Notes on a Nanobody Facing a Dj-1 Family Protein: Reading an Interface One Replacement at a Time

The target is a Dj-1 family protein from Mesangiospermae, the large group of flowering plants, and the chain shown may be one domain of it. The binder is a nanobody, a single antibody domain that meets its target mainly through three loops, CDR1, CDR2 and CDR3. Structures and changes in binding alike are what a computational model predicts; none of them is a laboratory observation.

Target sequence: MASSSLRKVLVPIANGTEPMEAVISIDVLRRAGAEVTVASVEKDLCVDANWGIKLVADAFISDCNDTSFDLISLPGGMPGASTLRDCEILENLVKKQAADGKVYAAICAAPAVALGSWGLLKGLKVRV

Starting binder sequence: QVQLVESGGGLVRPGGSLRLSCAASGSGIFVILMGWYRQAPGKQRELVARIAIGGIKKYADSVKGRFTISRDNAKNAVYLQMNSLKPEDTAVYYCNAYILPGELDEYWGQGTQVTVSS

Predicted structure:
Amino acid sequence: MASSSLRKVLVPIANGTEPMEAVISIDVLRRAGAEVTVASVEKDLCVDANWGIKLVADAFISDCNDTSFDLISLPGGMPGASTLRDCEILENLVKKQAADGKVYAAICAAPAVALGSWGLLKGLKVRV
Amino acid sequence: QVQLVESGGGLVRPGGSLRLSCAASGSGIFVILMGWYRQAPGKQRELVARIAIGGIKKYADSVKGRFTISRDNAKNAVYLQMNSLKPEDTAVYYCNAYILPGELDEYWGQGTQVTVSS
Repeated sequence: MASSSLRKVLVPIANGTEPMEAVISIDVLRRAGAEVTVASVEKDLCVDANWGIKLVADAFISDCNDTSFDLISLPGGMPGASTLRDCEILENLVKKQAADGKVYAAICAAPAVALGSWGLLKGLKVRV
Repeated sequence: QVQLVESGGGLVRPGGSLRLSCAASGSGIFVILMGWYRQAPGKQRELVARIAIGGIKKYADSVKGRFTISRDNAKNAVYLQMNSLKPEDTAVYYCNAYILPGELDEYWGQGTQVTVSS
């Protein structure tokens, strides 16, 4: 049954993000009918993902402060996961997501690096 | 070769309205993020509003509830509806966009003057 509301998803990316994890998540979620915002945590919209792959975000993470998302999906990759961990705006968004009882997810290294650092692993499904 | 052309500025009394328009010119371009900045004399340029291709919007706190940003992707255009204008909104308003393909991340218009005075 189709919902009458669109699902809003945030996928943050950084230099050193794992490109397959980011792109597969974006592709699958958009095919499912979600409104996916790809947000750069860098100074530029274009990030240098791993393996020499460049990804161009839709917006900066600072553009996402005032948006409520139904899902925040954190791609893995090093050092990308560390950069996501160190992003204060993203930390605040994910902490607000948790406080609101909404969904957030992480792929590969992101659970240990970002969610662990933020104290948000308790009581959650984590996939590696 | 890529140009941002602003229009719609002018002189208006407090409480009035203006609509700014900006269009990106160029063949084979893809406009990702468009927005408006403003600069008053003696002040730093500040973000007014920005809109992503997917519709995510960001507003400066000082304009929330009064200004509305929108875009027309077919025309590569962005609009700023400015209602309930105040003297503090007086500034040069600049269109800003991130456009592919290109060697630069960021493009700027020449600016359009908005003056709000009694």

Residues are numbered sequentially along each chain as shown, so the binder's numbers do not follow an antibody scheme. In the starting design, CDR1 places Ile32 against the target's Asp58 and Leu33 against the target's Leu45 and Phe60. From CDR3, Tyr98 rests on the same Leu45 and Phe60, while Leu100 meets Val56. CDR2 brings Ile56 to the target's Thr37 and Thr67, Arg50 to Phe60 and Asp63, and Lys58 to Ser62 and Asp63. Arg50 forms a salt bridge with Asp63, and the framework residue Lys64 forms another with Asp66. The site is therefore an oily patch with acidic residues beside it. Each variant below is compared with the reference, meaning the best design so far.

Let's talk about K58A, in CDR2. It is predicted not to change binding to the target noticeably, and the reference stays as it is. Lys58 hydrogen-bonds through its side chain to the backbone of the target's Ser62 and lies against Asp63. Ala58 keeps only the contact with Asp63. The lost hydrogen bond and positive charge probably contribute little here.

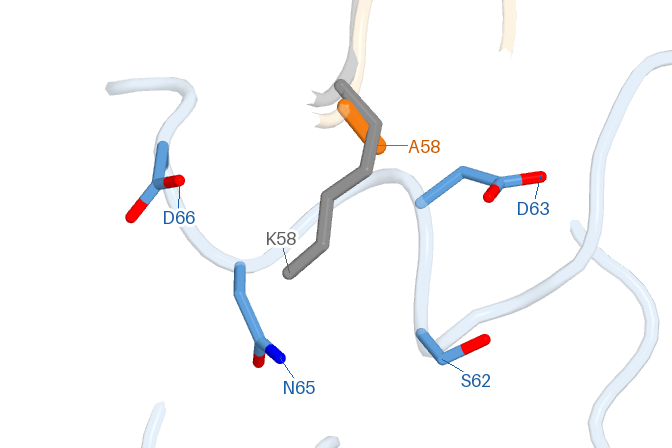
Close-up of K58A, with the old side chain in gray, the new one in orange, and the target's Ser62, Asp63, Asn65 and Asp66 in blue. Each close-up shows one of several predicted models, with close polar atoms joined by dashes; a bond that most other predictions lack is treated as absent in the text.

The binder is changed by I56L/Y98M, one replacement in CDR2 and one in CDR3. What follows for binding is a large predicted impairment, so the reference is kept. Ile56 touches the target's Thr37 and Thr67, and Tyr98 covers Leu45 and Phe60. The model offers no reliable placement for the new pair. Both new side chains are still oily, so greasiness alone is probably not enough, but the pair does not show which replacement does the damage.

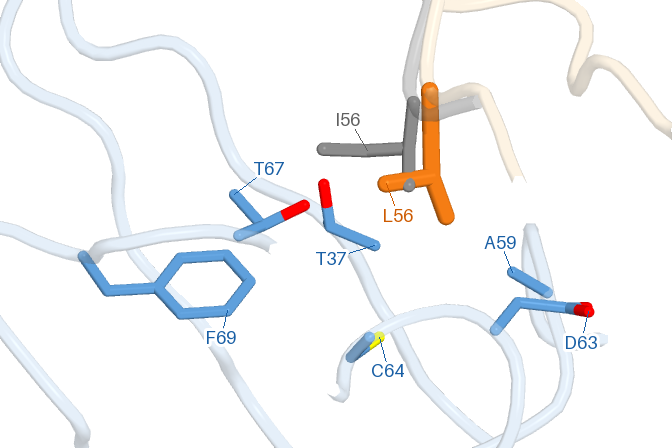
Close-up of I56L, the variant laid onto the earlier design's pose, with the target's Thr37, Ala59, Asp63, Cys64, Thr67 and Phe69 drawn.

L33F/R50Y, when placed in the reference, is predicted to shift binding to the target strongly in the unfavorable direction, and it is not carried forward. Leu33 sits on the target's Leu45 and Phe60; Arg50 touches Phe60 and pairs with Asp63. Tyrosine has no positive charge to offer that acid, a likely part of the loss. The larger ring at 33 may matter too, and this variant cannot separate the two.

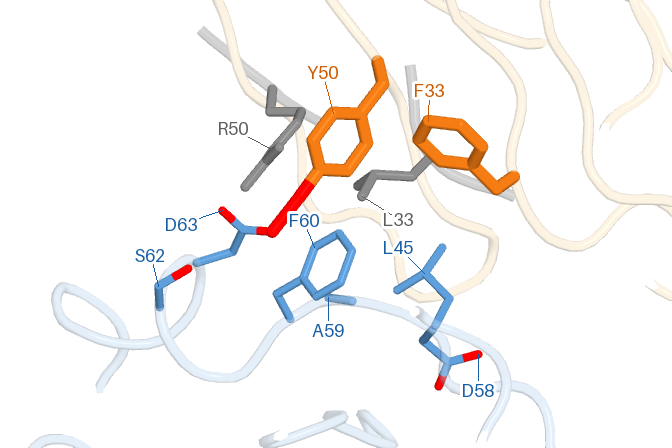
Close-up of L33F/R50Y, with the target's Leu45, Asp58, Ala59, Phe60, Ser62 and Asp63 drawn.

Let's talk about I56S, a single replacement in CDR2. It is predicted to hurt binding to the target severely, and the reference is unchanged. Ile56 lies on the target's Thr37 and Thr67, and the model cannot place Ser56 with any confidence. Serine is small and polar, so the likely cost is the oily bulk that isoleucine supplies.

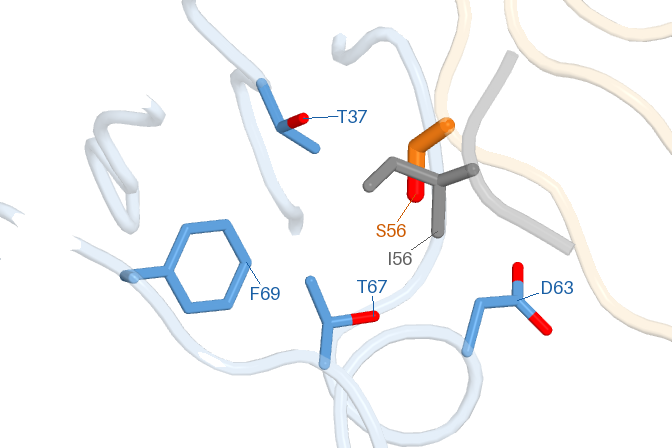
Close-up of I56S, with the target's Thr37, Asp63, Thr67 and Phe69 drawn.

The binder is changed by I32W/L33Y, two neighbors in CDR1. What follows for binding is no clear net effect, as the model sees it, and the reference stays. The contacts nevertheless change a good deal. Trp32 leaves Asp58 for the target's Val56 and Ala57, and its side chain hydrogen-bonds to the backbone of Ala57. Tyr33 keeps Leu45 and Phe60, adds Ala59, and forms hydrogen bonds with Asp63 and the backbone of Phe60. Nearby, the binder's Ala52 gains Ala59 and Ile53 gains Asp58, while Tyr98 loses Leu45. The gains and losses may roughly cancel; a longer list of contacts need not mean tighter predicted binding.

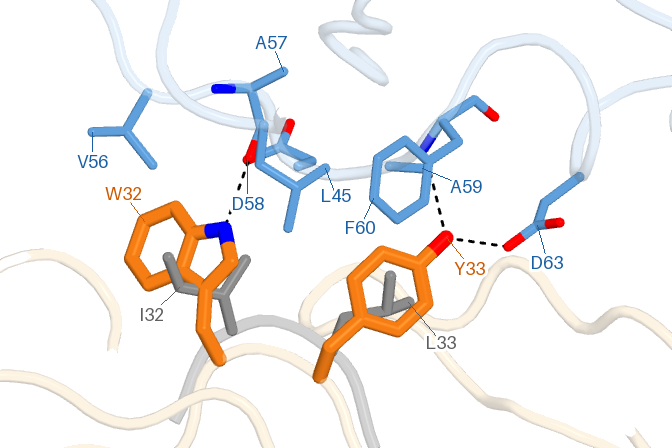
Close-up of I32W/L33Y, with the target's Leu45, Val56, Ala57, Asp58, Ala59, Phe60 and Asp63 drawn.

L33E/K57R, when placed in the reference, is predicted to shift binding to the target far in the unfavorable direction, and it is set aside. Leu33 covers the target's Leu45 and Phe60, whereas Lys57 only grazes Asp63. Neither new side chain has a dependable modelled position. Glutamate brings a negative charge to an oily patch with acids nearby, which is a plausible cause, while arginine keeps the charge of lysine. Still, the two are not tested apart.

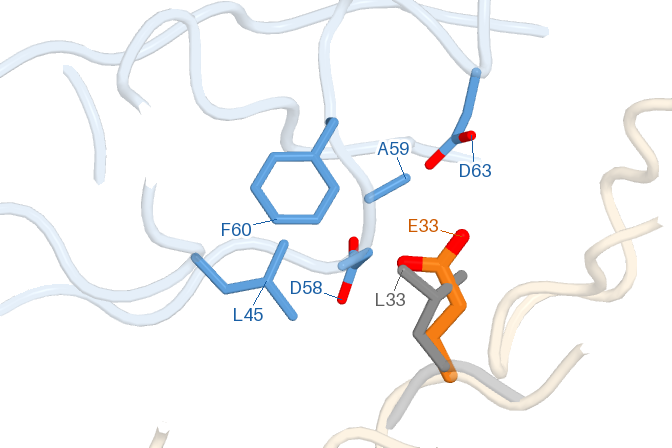
Close-up of L33E, the variant laid onto the earlier design's pose, with the target's Leu45, Asp58, Ala59, Phe60 and Asp63 drawn.

Let's talk about R50Y, here on its own. It is predicted to hurt binding to the target by a large margin, and the reference holds. Arg50 has its salt bridge with the target's Asp63 and its contact with Phe60; Tyr50 cannot be placed reliably. The missing positive charge is the simplest explanation. This variant also shows that R50Y is damaging without any change at position 33, though it does not clear L33F.

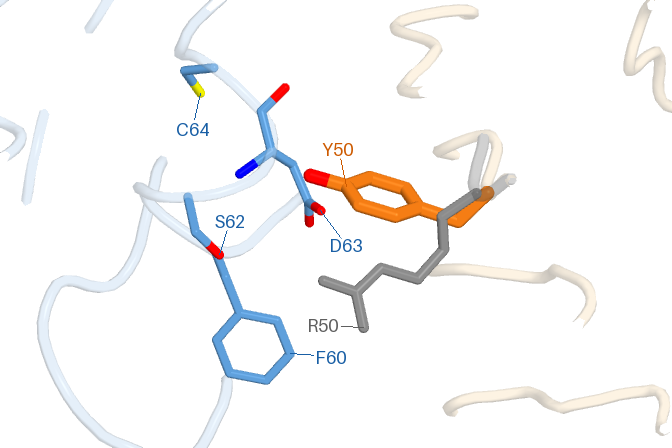
Close-up of R50Y, the variant laid onto the earlier design's pose, with the target's Phe60, Ser62, Asp63 and Cys64 drawn.

The binder is changed by L33I/A52S, in CDR1 and CDR2. What follows for binding is a predicted enhancement, and this variant becomes the new reference. Ile33 touches the target's Leu45 and Phe60 just as Leu33 does, and position 52 only brushes Asp58 and Ala59 before and after. The gains appear next door: Arg50 now also lies against Asp63, and Ile56 reaches Cys64. A slightly better fit of the loops may be responsible, but the credit cannot be divided between the two replacements.

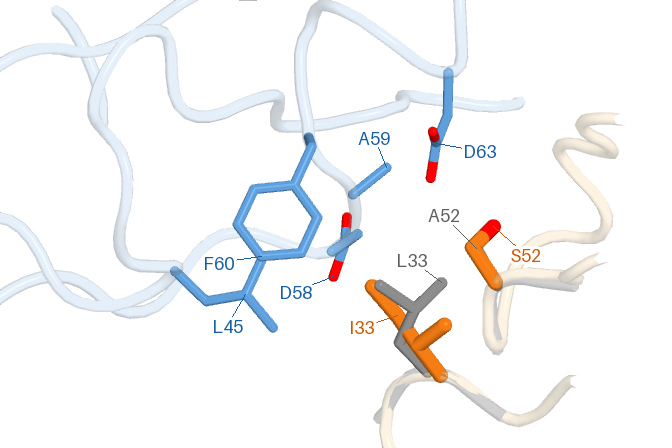
Close-up of L33I/A52S, with the target's Leu45, Asp58, Ala59, Phe60 and Asp63 drawn.

R50G/I56T, when placed in the new reference, is predicted to shift binding to the target heavily in the unfavorable direction, and it is not kept. Here Arg50 holds the target's Phe60 and Asp63, and Ile56 touches Thr37, Asp63, Cys64, Thr67 and Phe69. Glycine has no side chain to do the work of arginine, and threonine is more polar than isoleucine. Either change could be costly, and the pair does not apportion the loss.

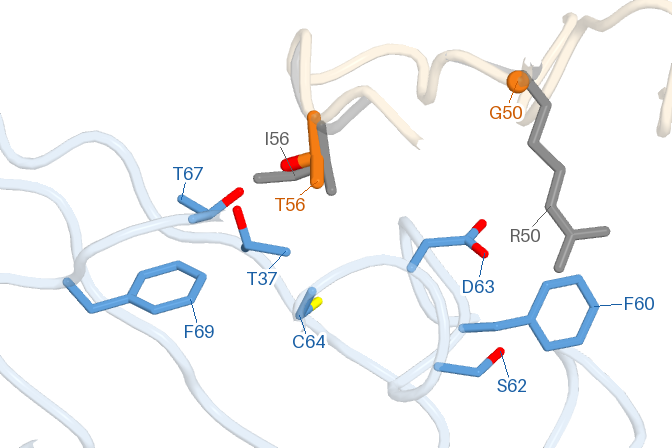
Close-up of R50G/I56T, the variant laid onto the earlier design's pose, with the target's Thr37, Phe60, Ser62, Asp63, Cys64, Thr67 and Phe69 drawn.

Let's talk about L104V, in CDR3. It is predicted to help binding to the target, and it is carried forward into the reference. Leu104 rests on the target's Leu45, while the shorter Val104 shows no lasting contact with the target in this model. The contacts therefore do not explain the gain.

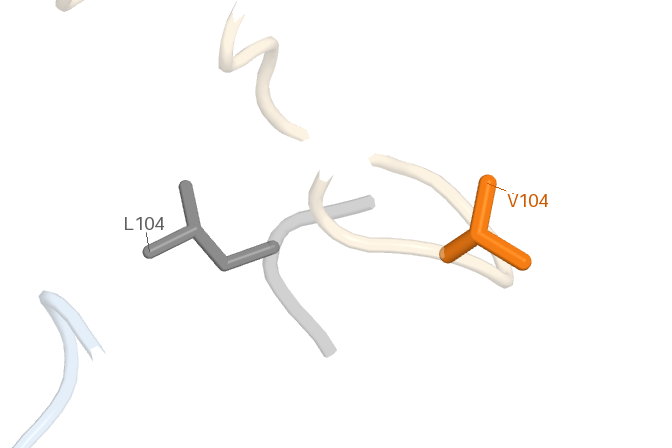
Close-up of L104V, the old binder laid onto the new pose, with no target residue close enough to be drawn.

The binder is changed by Y98V, a single replacement in CDR3. What follows for binding is a severe predicted impairment, and the reference stays. Tyr98 covers the target's Leu45 and Phe60; Val98 only grazes Leu45 and loses Phe60. Elsewhere, the binder's Ile56 gives up Phe69. Valine is oily but small and lacks a ring, so it probably leaves too much of the patch uncovered.

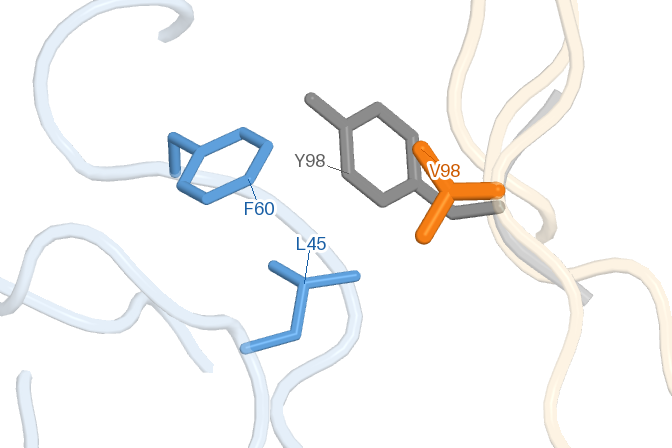
Close-up of Y98V, with the target's Leu45 and Phe60 drawn.

I33F/K58R, when placed in the reference, is predicted to shift binding to the target very unfavorably, and it is dropped. Ile33 sits on the target's Leu45 and Phe60, and Lys58 lies against Asp63. The model finds no convincing position for either newcomer. Since arginine keeps the positive charge at 58, the bulkier ring at 33 is the likelier suspect, but that remains a suspicion.

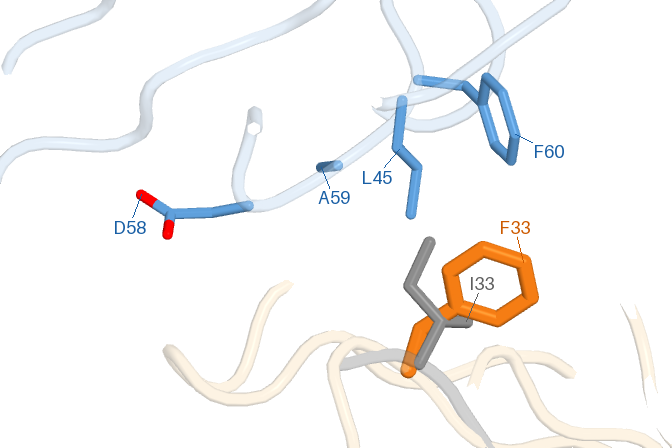
Close-up of I33F, the variant laid onto the earlier design's pose, with the target's Leu45, Asp58, Ala59 and Phe60 drawn.

Let's talk about I56R/Y98N. It is predicted to hurt binding to the target greatly, and the reference is retained. Ile56 spans the target's Thr37, Asp63, Cys64, Thr67 and Phe69, while Tyr98 covers Leu45 and Phe60. Arginine puts a charge where an oily side chain sat, and asparagine swaps an aromatic ring for a small polar group. Both changes plausibly cost binding, in unknown proportions.

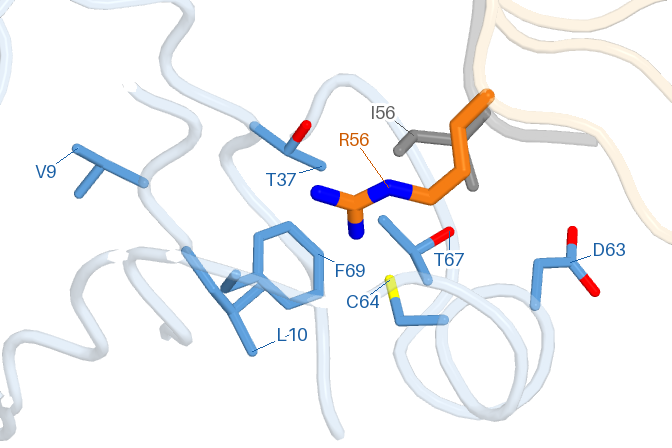
Close-up of I56R, the variant laid onto the earlier design's pose, with the target's Val9, Leu10, Thr37, Asp63, Cys64, Thr67 and Phe69 drawn.

The binder is changed by S52G/Y98V. What follows for binding is a large impairment, again by prediction, and the reference does not move. Ser52 merely brushes the target's Asp58 and Ala59, whereas Tyr98 covers Leu45 and Phe60. Y98V alone is already predicted to be very damaging, so losing the ring is explanation enough. The effect of S52G stays hidden.

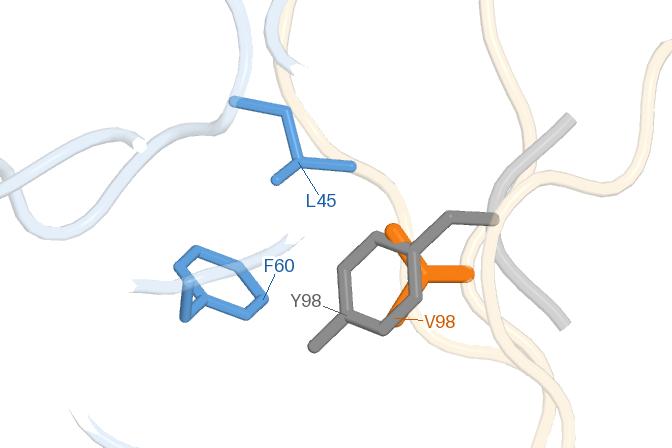
Close-up of Y98V, with the target's Leu45 and Phe60 drawn.

I33F/G54E, when placed in the reference, is predicted to shift binding to the target sharply in the unfavorable direction, and it goes no further. Ile33 holds the target's Leu45 and Phe60, and Gly54 passes close to Glu35. Glutamate at 54 would bring like charge toward that acid, which may repel it. Phenylalanine at 33 may also contribute, and the pair leaves this open.

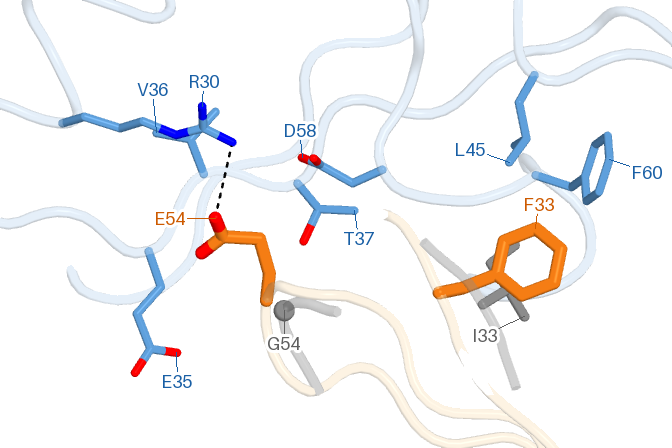
Close-up of I33F/G54E, with the target's Arg30, Glu35, Val36, Thr37, Leu45, Asp58 and Phe60 drawn.

Let's talk about I56S/L100M, in CDR2 and CDR3. It is predicted to hurt binding to the target badly, and the reference remains. Ile56 has its broad set of contacts, from the target's Thr37 to Phe69, and Leu100 touches Val56. I56S alone is predicted to be just as clearly harmful in the starting design, so the small polar serine probably accounts for much of this. L100M cannot be judged from the pair.

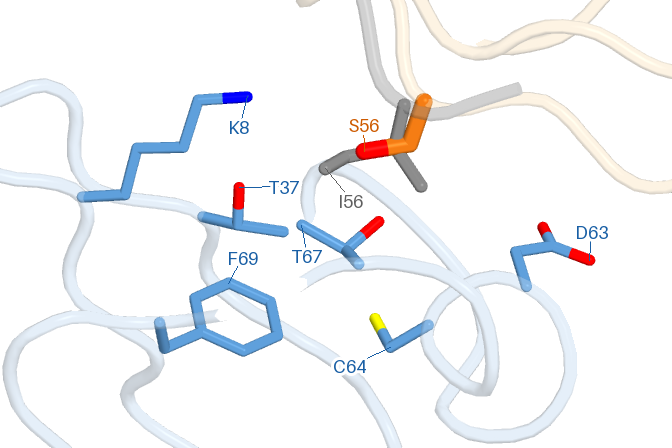
Close-up of I56S, with the target's Lys8, Thr37, Asp63, Cys64, Thr67 and Phe69 drawn.

The binder is changed by F30Y/P101R, in CDR1 and CDR3. What follows for binding is a predicted enhancement, and the variant becomes the reference. Neither position has a steady contact with the target before or after, so the contacts give no reason for the gain, and neither replacement can claim it alone.

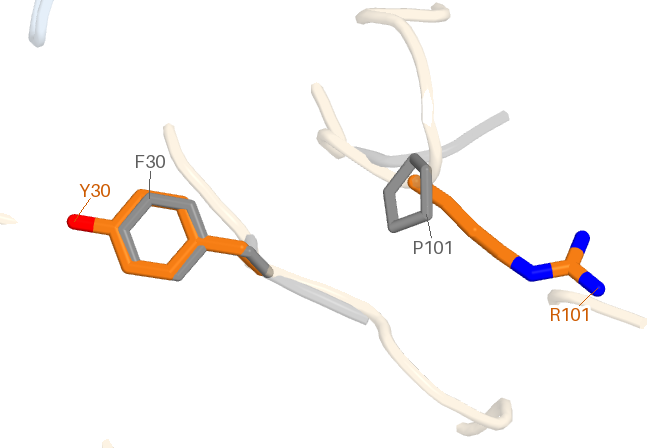
Close-up of F30Y/P101R, with no target residue close enough to be drawn.

This last variant is the best design overall. It differs from the start by F30Y, L33I, A52S, L104V and P101R, and its predicted binding is far better than the starting design's, though the modelled interface deserves only moderate confidence.

Final binder sequence: QVQLVESGGGLVRPGGSLRLSCAASGSGIYVIIMGWYRQAPGKQRELVARISIGGIKKYADSVKGRFTISRDNAKNAVYLQMNSLKPEDTAVYYCNAYILRGEVDEYWGQGTQVTVSS

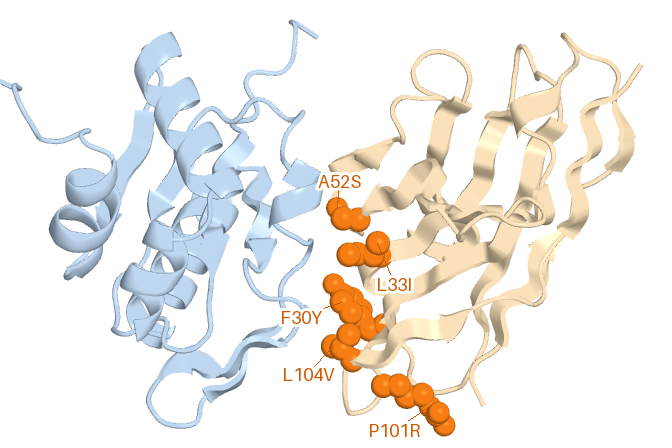
The whole final complex, with the target in pale blue, the binder in pale orange, and the side chains that differ from the start shown as orange spheres.

What does this target want from a binder? The predictions favor an oily center with a positive charge at its edge. Position 98 should keep tyrosine, whose ring covers the target's Leu45 and Phe60; valine fails alone, and methionine and asparagine fail in pairs. Position 56 should keep isoleucine, which reaches from Thr37 to Phe69. Serine fails there alone, and leucine, threonine and arginine fail alongside other changes. Position 50 should keep arginine to pair with Asp63, since tyrosine fails alone and glycine fails in a pair.

Position 33 suits a compact oily side chain against Leu45 and Phe60. Isoleucine belongs to a favorable pair and tyrosine to a neutral one, while phenylalanine and glutamate appear only in harmful pairs, so caution there is sensible but not proven. Lys58 seems dispensable, as alanine does about as well. Lys64 pairs with Asp66 but is never varied, so its importance is untested. In the final model, Ile32 touches Leu45 and Asp58, and Val104 touches Leu45 and Val56. The main things to avoid are small or polar replacements at 56, loss of the ring at 98, and loss of the positive charge at 50. The gains that include positions 30, 101 and 104 are a reminder that predicted improvement can come without a contact that explains it.